The target is the retrovirus-related Pol polyprotein from transposon TNT 1-94 of Cladocopium goreaui, or possibly one domain of it.

Target sequence: MQKLAKALGLQRLPSKVLDGLLQDPWHCQRLWLLSDAALPWLVMQCRYFQVVIAAHLPNLFRHMMGEGLAPELFYCRWIQGLFQGCLSVELQLRIMDHFIFERSLKIFVKLAVAIFTSLEKRLIGQDIEKMMDLIFDPKVWEIDDEQLMKETVGVKVTRSMLKEIQ

Starting minibinder (76 residues): SELTPEEKAKRERGKKILAVHRRALKQSKTPEEKQKVVFFFAMLVIHGPEPAPEDLEFLSQLPPEIRKDLEKILEI

Predicted starting complex, target first:
């Protein structure tokens, strides 16, 4: 995680943030973090997500960055576990159907934006400790699966967002 | 809007892979087995269009008929 933060131009992560991002309560494989070869791909995914979330949730993005929390690091954490533990198994499988059929990471980006959209009011104005307590505890998110799926599908990625990546 | 021939081929391949994924999930007996299937098919999509060497290793863990069908779709 510190290599990823450095590659993104972020400051050194506080140890509490780093510990939270490295925690693996699902015991899933994290091949992407264990390989230096995956680092360039992970950097591109984080930059792609950063552009999309900044466009959809500019106030939340600005607040989180001002507190020293880059939202794209949580996206990176979530995609490595395919959102295991963040979603019900049923919803994870519905997301995977979209991913496999479309053969595109867009569905994961949209899902992560929808999660942050659902949490925005509970994150805005909070300090780094309170934001981390919420983000790392999915069981208290209280997000309705059908509402989350609807919001996920409705997230738009525009041409101007893509130009910022290129 | 109308799909190009390339877009139609991508959708047809996606349908075939998704059908195999769903069959593999149906045959999985435990939540741990289901997660292995989910991760394998996700890595297959991420590494595509060609399977990575580590993806080929995981093929041997699939039920034989699922492996055979997937190998046909992947042309390996």
């Amino acid at each position: 995680m510190q290599k990823l933060a450095k590659a993104l131009g972020l400051q050194r992560l506080p140890s509490k943030v780093l510990d939270g991002l490295l925690q693996d309560p699902w015991h899933c494989q994290r091949l992407w973090l264990l390989s230096d070869a995956a680092l360039p791909w992970l950097v591109m995914q984080c930059r792609y997500f950063q552009v999309v979330i900044a466009a959809h949730l500019p106030n939340l993005f600005r607040h989180m960055m001002g507190e020293g929390l880059a939202p794209e690091l949580f996206y990176c954490r979530w995609i490595q576990g395919l959102f295991q533990g963040c979603l019900s198994v049923e919803l994870q499988l519905r997301i995977m159907d979209h991913f496999i059929f479309e053969r595109s990471l867009k569905i994961f980006v949209k899902l992560a934006v929808a999660i942050f959209t659902s949490l925005e009011k509970r994150l805005i104005g909070q300090d780094i400790e309170k934001m981390m307590d919420l983000i790392f505890d999915p069981k208290v998110w209280e997000i309705d699966d059908e509402q989350l799926m609807k919001e996920t599908v409705g997230v738009k990625v525009t041409r101007s967002m893509l130009k910022e990546i290129q | 809007s109308e799909l190009t021939p390339e877009e139609k081929a991508k959708r047809e391949r996606g349908k075939k892979i998704l059908a195999v994924h769903r069959r593999a999930l149906k045959q999985s007996k435990t939540p741990e087995e289901k997660q292995k299937v989910v991760f394998f098919f996700a890595m297959l999509v991420i590494h595509g269009p060609e399977p990575a060497p580590e993806d080929l290793e995981f093929l041997s863990q699939l039920p034989p008929e699922i492996r055979k069908d997937l190998e046909k779709i992947l042309e390996i």

The site combines a helical stretch of the target, including Met96, Asp97, Phe99, Ile100 and Phe101, with nearby residues such as Trp41, Leu82 and Arg103. Binder helices 1 and 2 lie against it. All structures and binding changes are computed predictions, not laboratory measurements. Each trial modifies the best binder so far, called the baseline, and is compared with it.

Trial 1 makes p.Ile46Tyr in helix 2, where isoleucine rests against target Trp41 and Phe99. The substitution is expected to hurt. The pose shifts and tyrosine meets target Trp32 instead, suggesting that the ring fits the original niche poorly.

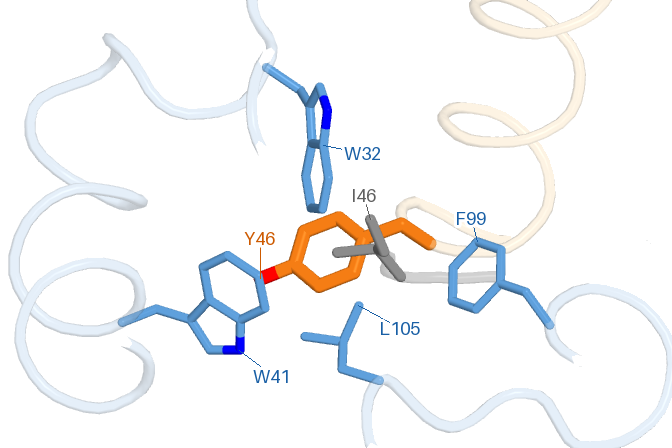
p.Ile46Tyr near target Trp32, Trp41 and Phe99, with the old side chain gray, the new one orange and target residues blue. Throughout, dashed lines are the polar contacts of just the one model drawn; the discussion ignores those that don't recur across predictions.

Trial 2 tests p.Val45Leu at a helix 2 position touching target Phe99, Ile100 and Arg103. It is predicted to be deleterious. Leucine keeps only Phe99, although binder Val38 gains target Gln92. The compact, branched valine probably matches this surface better.

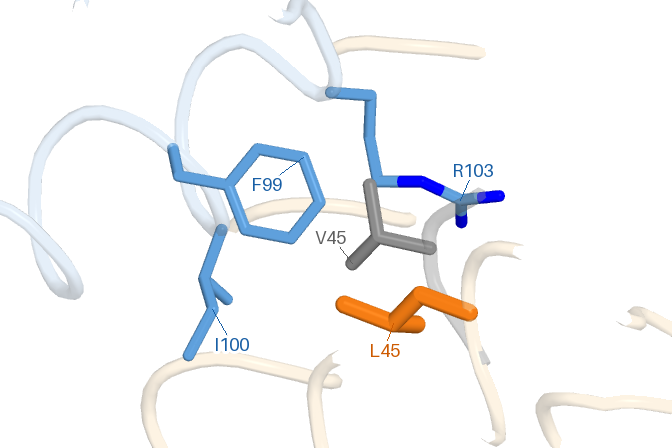
p.Val45Leu beside target Phe99, Ile100 and Arg103.

Trial 3 combines p.Leu18Ile and p.Phe39Tyr. Leu18, in helix 1, contacts target Asp97, Ile100 and Phe101; Phe39, in helix 2, covers target Gly81 and Leu82. The pair is expected to hurt. In a shifted pose, isoleucine keeps the same partners, but tyrosine only grazes the target and binder Gln35 loses its hydrogen bond to target Gln92. The added hydroxyl may be responsible, though neither substitution is tested alone.

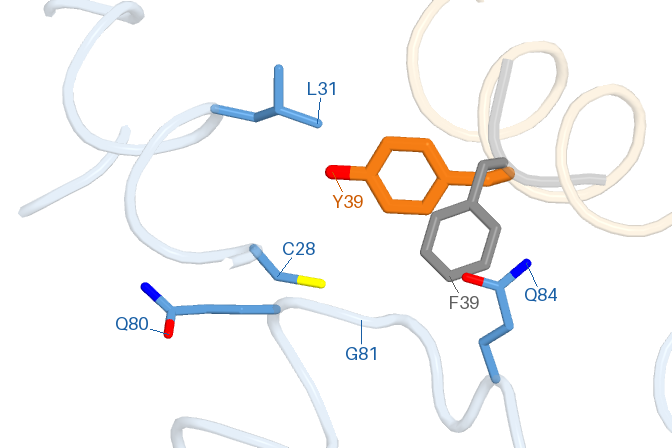
p.Phe39Tyr near target Gln80, Gly81 and Gln84, with the old binder superposed on the new pose.

Trial 4 pairs p.Gln35Leu with p.Ile46Thr. Gln35, in helix 2, touches target Gln84 and hydrogen-bonds to Gln92, while Ile46 meets target Trp41 and Phe99. The prediction is strongly deleterious, and the binder cannot be placed reliably. Losing a hydrogen bond and hydrophobic surface together is a plausible cause.

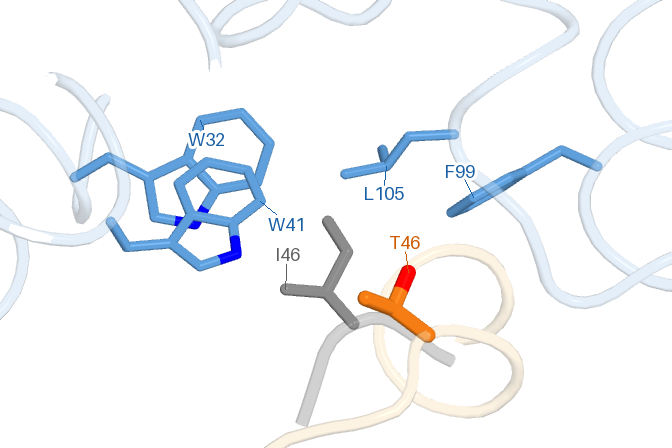
p.Ile46Thr overlaid on the baseline pose, near target Trp41 and Phe99.

Trial 5 introduces p.His21Tyr in helix 1, where histidine lies against target Ile100. This is expected to help, and the variant becomes the baseline. Tyrosine has the same partner, so the contacts offer no clear explanation, although its larger ring may cover the isoleucine more fully.

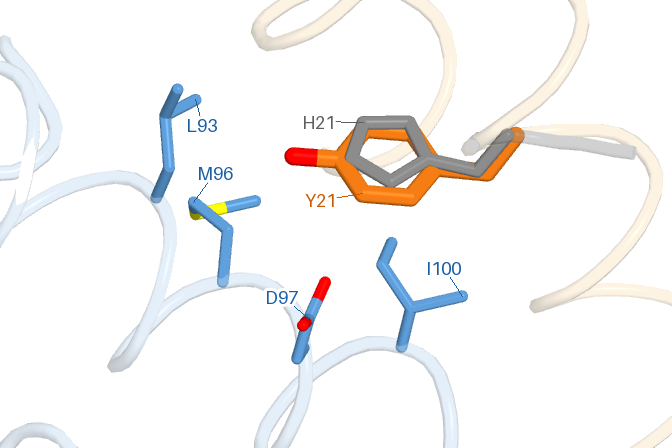
p.His21Tyr among target Leu93, Met96, Asp97 and Ile100.

Trial 6 makes p.Arg11Thr and p.Leu18Asn in helix 1. Both original residues touch target Phe101, and the leucine also meets Asp97 and Ile100. Together the substitutions are expected to hurt considerably. The pose moves, threonine has no stable partner, and asparagine retains Phe101 while hydrogen-bonding to target Arg103. New polar contacts, including one from binder Tyr21 to target Asp97, apparently cannot replace the lost nonpolar packing.

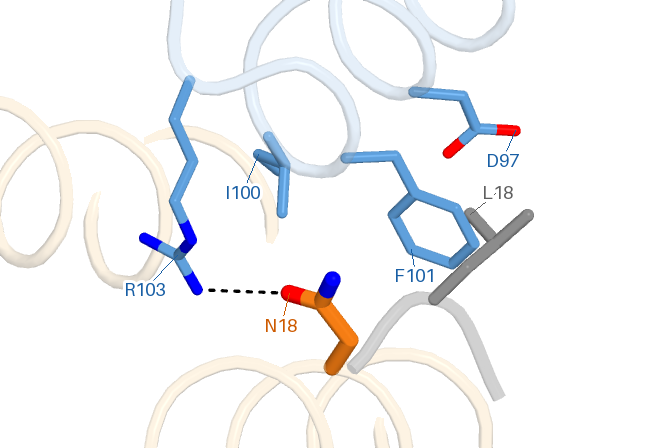
p.Leu18Asn with target Asp97, Ile100, Phe101 and Arg103.

In trial 7, p.Lys15Pro replaces a helix 1 lysine lying along target Phe101. It is predicted to be highly deleterious, and no dependable pose emerges. Proline lacks the backbone amide hydrogen that a helix needs and probably distorts this one.

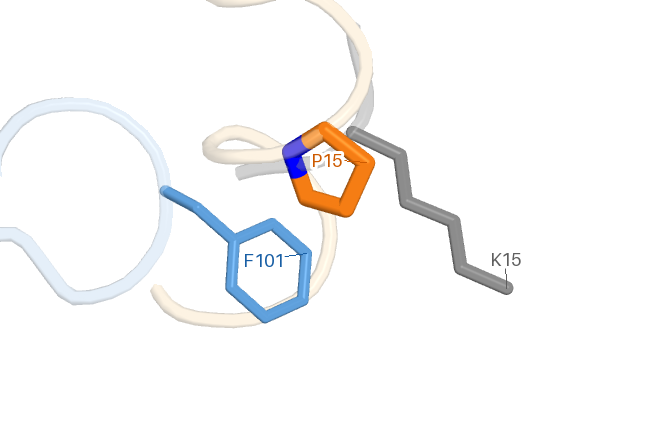
p.Lys15Pro overlaid on the baseline pose, beside target Phe101.

Trial 8 tests p.Arg22Gly with p.Gln35Val. Arg22, in helix 1, forms a salt bridge with target Asp97, and Gln35 engages target Gln84 and Gln92. The combination is expected to hurt badly, leaving the binding mode uncertain. Neither replacement can make those side-chain polar bonds, and glycine may also loosen the helix.

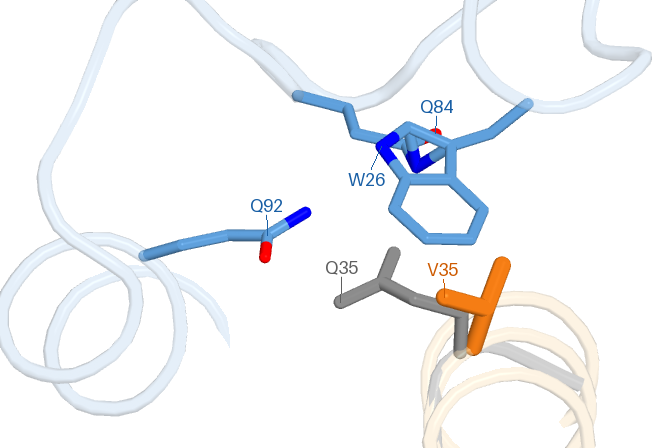
p.Gln35Val overlaid on the baseline pose, near target Gln84 and Gln92.

Trial 9 introduces p.Gly14Asp and p.Ile17Val in helix 1, where glycine skims target Phe101 and Arg103 and isoleucine touches target Ile100. A large deleterious effect is predicted, with no reliable placement. Aspartate may crowd a close approach between the chains, while valine may shorten the reach to Ile100.

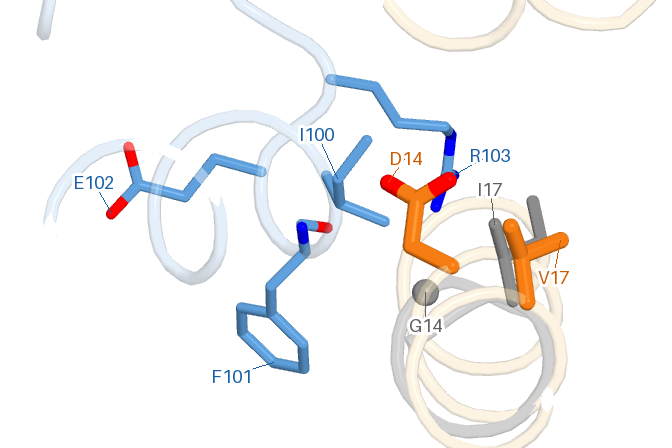
p.Gly14Asp and p.Ile17Val overlaid on the baseline pose, near target Ile100, Phe101 and Arg103.

Trial 10 combines p.Arg22Phe and p.Phe39Leu. The arginine pairs with target Asp97, and the phenylalanine now contacts target Cys28, Leu31, Gly81 and Leu82. These substitutions are expected to hurt greatly. The pose is unresolved, plausibly because the salt bridge and a broad aromatic contact disappear together.

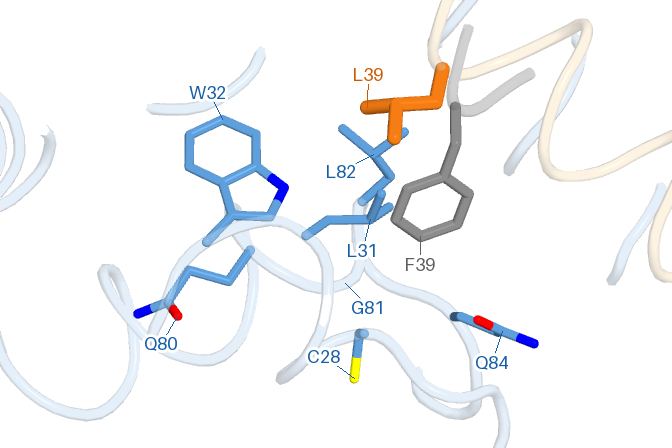
p.Phe39Leu overlaid on the baseline pose, among target Cys28, Leu31, Gly81 and Leu82.

Trial 11 makes p.Met43Arg, at a helix 2 position touching target Trp32, and p.Pro49Gln, at a loop position without a consistent partner. The pair is predicted to be beneficial, and both are carried forward. Arginine keeps Trp32, glutamine brushes target Arg103, and binder Phe39 loses target Leu31. Arginine's positive charge may suit the tryptophan ring, but the contributions cannot be separated.

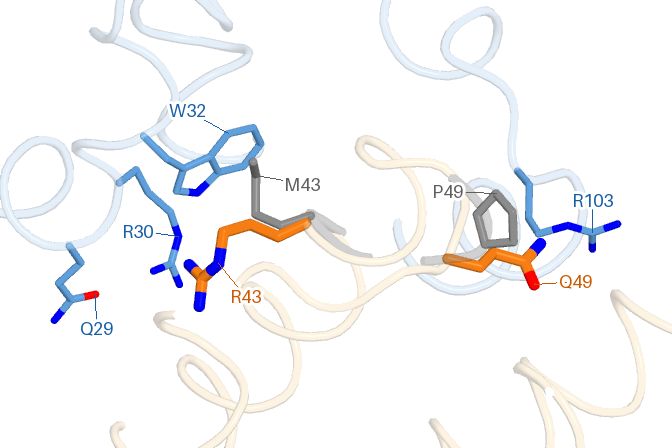
p.Met43Arg and p.Pro49Gln with target Gln29, Arg30, Trp32 and Arg103.

In trial 12, p.His47Lys replaces another helix 2 residue resting on target Trp32. It is expected to help and joins the baseline. Lysine has no lasting target contact, but binder Arg43 now touches target Leu31 and hydrogen-bonds to the backbone of target Arg30, while binder Phe39 gains target Gln29. Removing the histidine may let these neighbors settle against the loop.

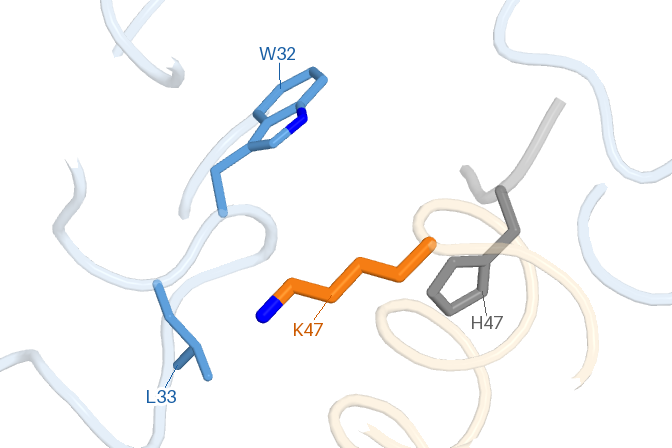
p.His47Lys near target Trp32 and Leu33.

Trial 13 pairs p.Lys15Arg with p.Ile17Leu. The lysine contacts target Phe101, while the isoleucine now only grazes target Ile100 and Arg103. A beneficial effect is predicted, and both are retained. Arginine keeps Phe101, and leucine sits more fully against Ile100 and Arg103. Binder Ile46 regains target Trp41 as binder Leu25 leaves target Leu93. Closer packing may explain the pair's advantage.

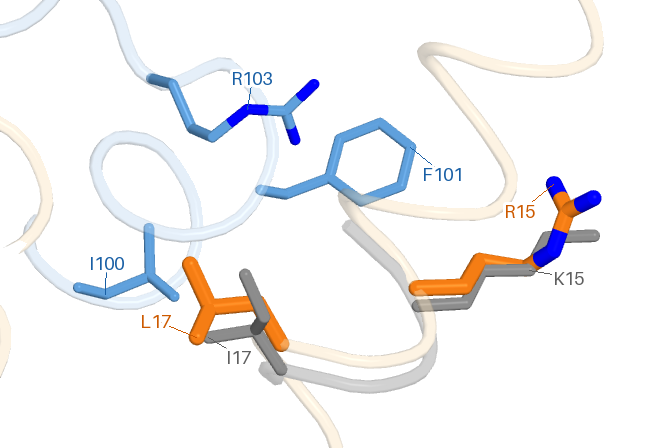
p.Lys15Arg and p.Ile17Leu beside target Ile100, Phe101 and Arg103.

Trial 14 tests p.Arg15Asp and p.Gln35Glu, where arginine meets target Phe101 and glutamine engages target Gln84 and Gln92. They are expected to hurt severely, and no trustworthy pose results. Aspartate probably covers the aromatic ring poorly, and glutamate's side chain cannot donate a hydrogen bond as glutamine's can.

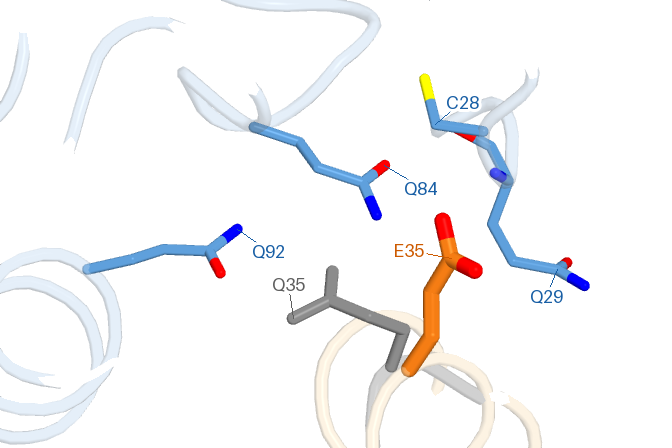
p.Gln35Glu overlaid on the baseline pose, near target Gln84 and Gln92.

Trial 15 introduces p.Phe39Ser and p.Ile46Lys. Phenylalanine spans target Gln29, Arg30, Leu31, Gly81 and Leu82; isoleucine contacts target Leu31, Trp41 and Phe99. The variant is predicted to be strongly deleterious. The binder shifts, serine disengages, and binder Gln35 loses its partners. Lysine reaches target Trp41 and Leu82 and hydrogen-bonds to the Gln80 backbone, which seemingly cannot offset the lost hydrophobic packing.

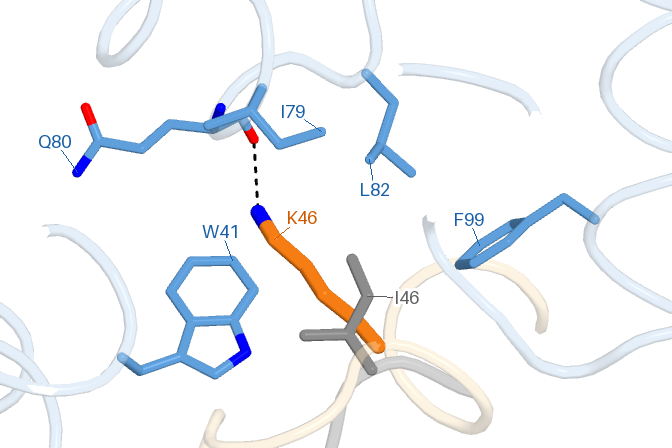
p.Ile46Lys near target Trp41, Gln80, Leu82 and Phe99, with the old binder superposed on the new pose.

Trial 16 combines p.Leu17Lys and p.Ala42Ser. Leucine lies against target Ile100 and Arg103, and alanine, in helix 2, against target Leu82 and Phe99. The pair is expected to hurt substantially, and the binder's position becomes uncertain. Lysine may repel Arg103, while serine may bury a hydroxyl among nonpolar groups.

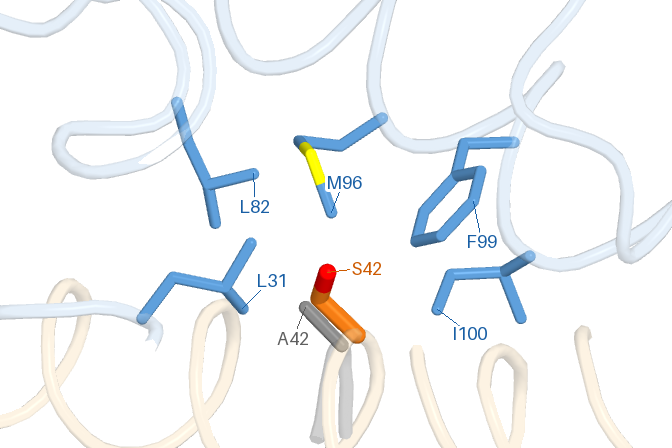
p.Ala42Ser overlaid on the baseline pose, near target Leu82, Met96 and Phe99.

The best design is that of trial 13, carrying p.Lys15Arg, p.Ile17Leu, p.His21Tyr, p.Met43Arg, p.His47Lys and p.Pro49Gln. Its modelled interface is confident, and it is predicted to bind far better than the starting design.

Final sequence: SELTPEEKAKRERGRKLLAVYRRALKQSKTPEEKQKVVFFFARLVIKGQEPAPEDLEFLSQLPPEIRKDLEKILEI

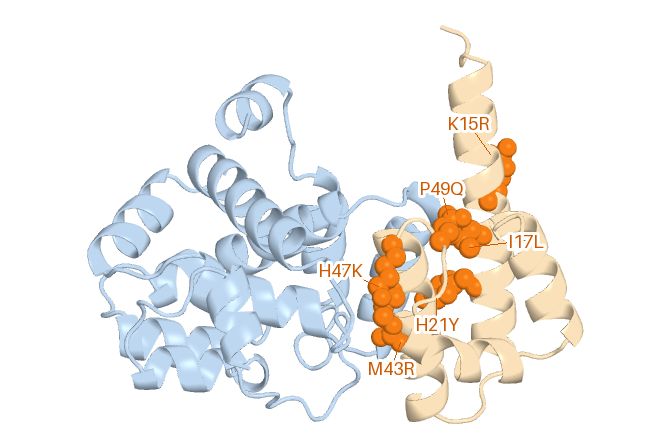
The final complex, with the target pale blue, the binder pale orange and side chains that differ from the start as orange spheres.

The predictions favor a hydrophobic two-helix face bordered by specific polar contacts. On binder helix 1, Leu17, Leu18 and aromatic Tyr21 cover target Ile100, the long Arg15 lies along target Phe101, and Arg22 pairs with target Asp97. On helix 2, they favor aromatic Phe39 near target Gly81 and Leu82, small Ala42 and branched Val45 and Ile46 around target Phe99, and the Gln35 amide facing target Gln92. Binder Arg43 engages the target loop around Arg30 more fully with lysine at binder position 47.

The predictions disfavor proline within helix 1 and bulkier residues at binder positions 45 and 46. They also argue against polar replacements in the hydrophobic face, acidic residues at positions 14, 15 and 35, and removal of the bonds made by Arg22 and Gln35, although that evidence comes from paired substitutions.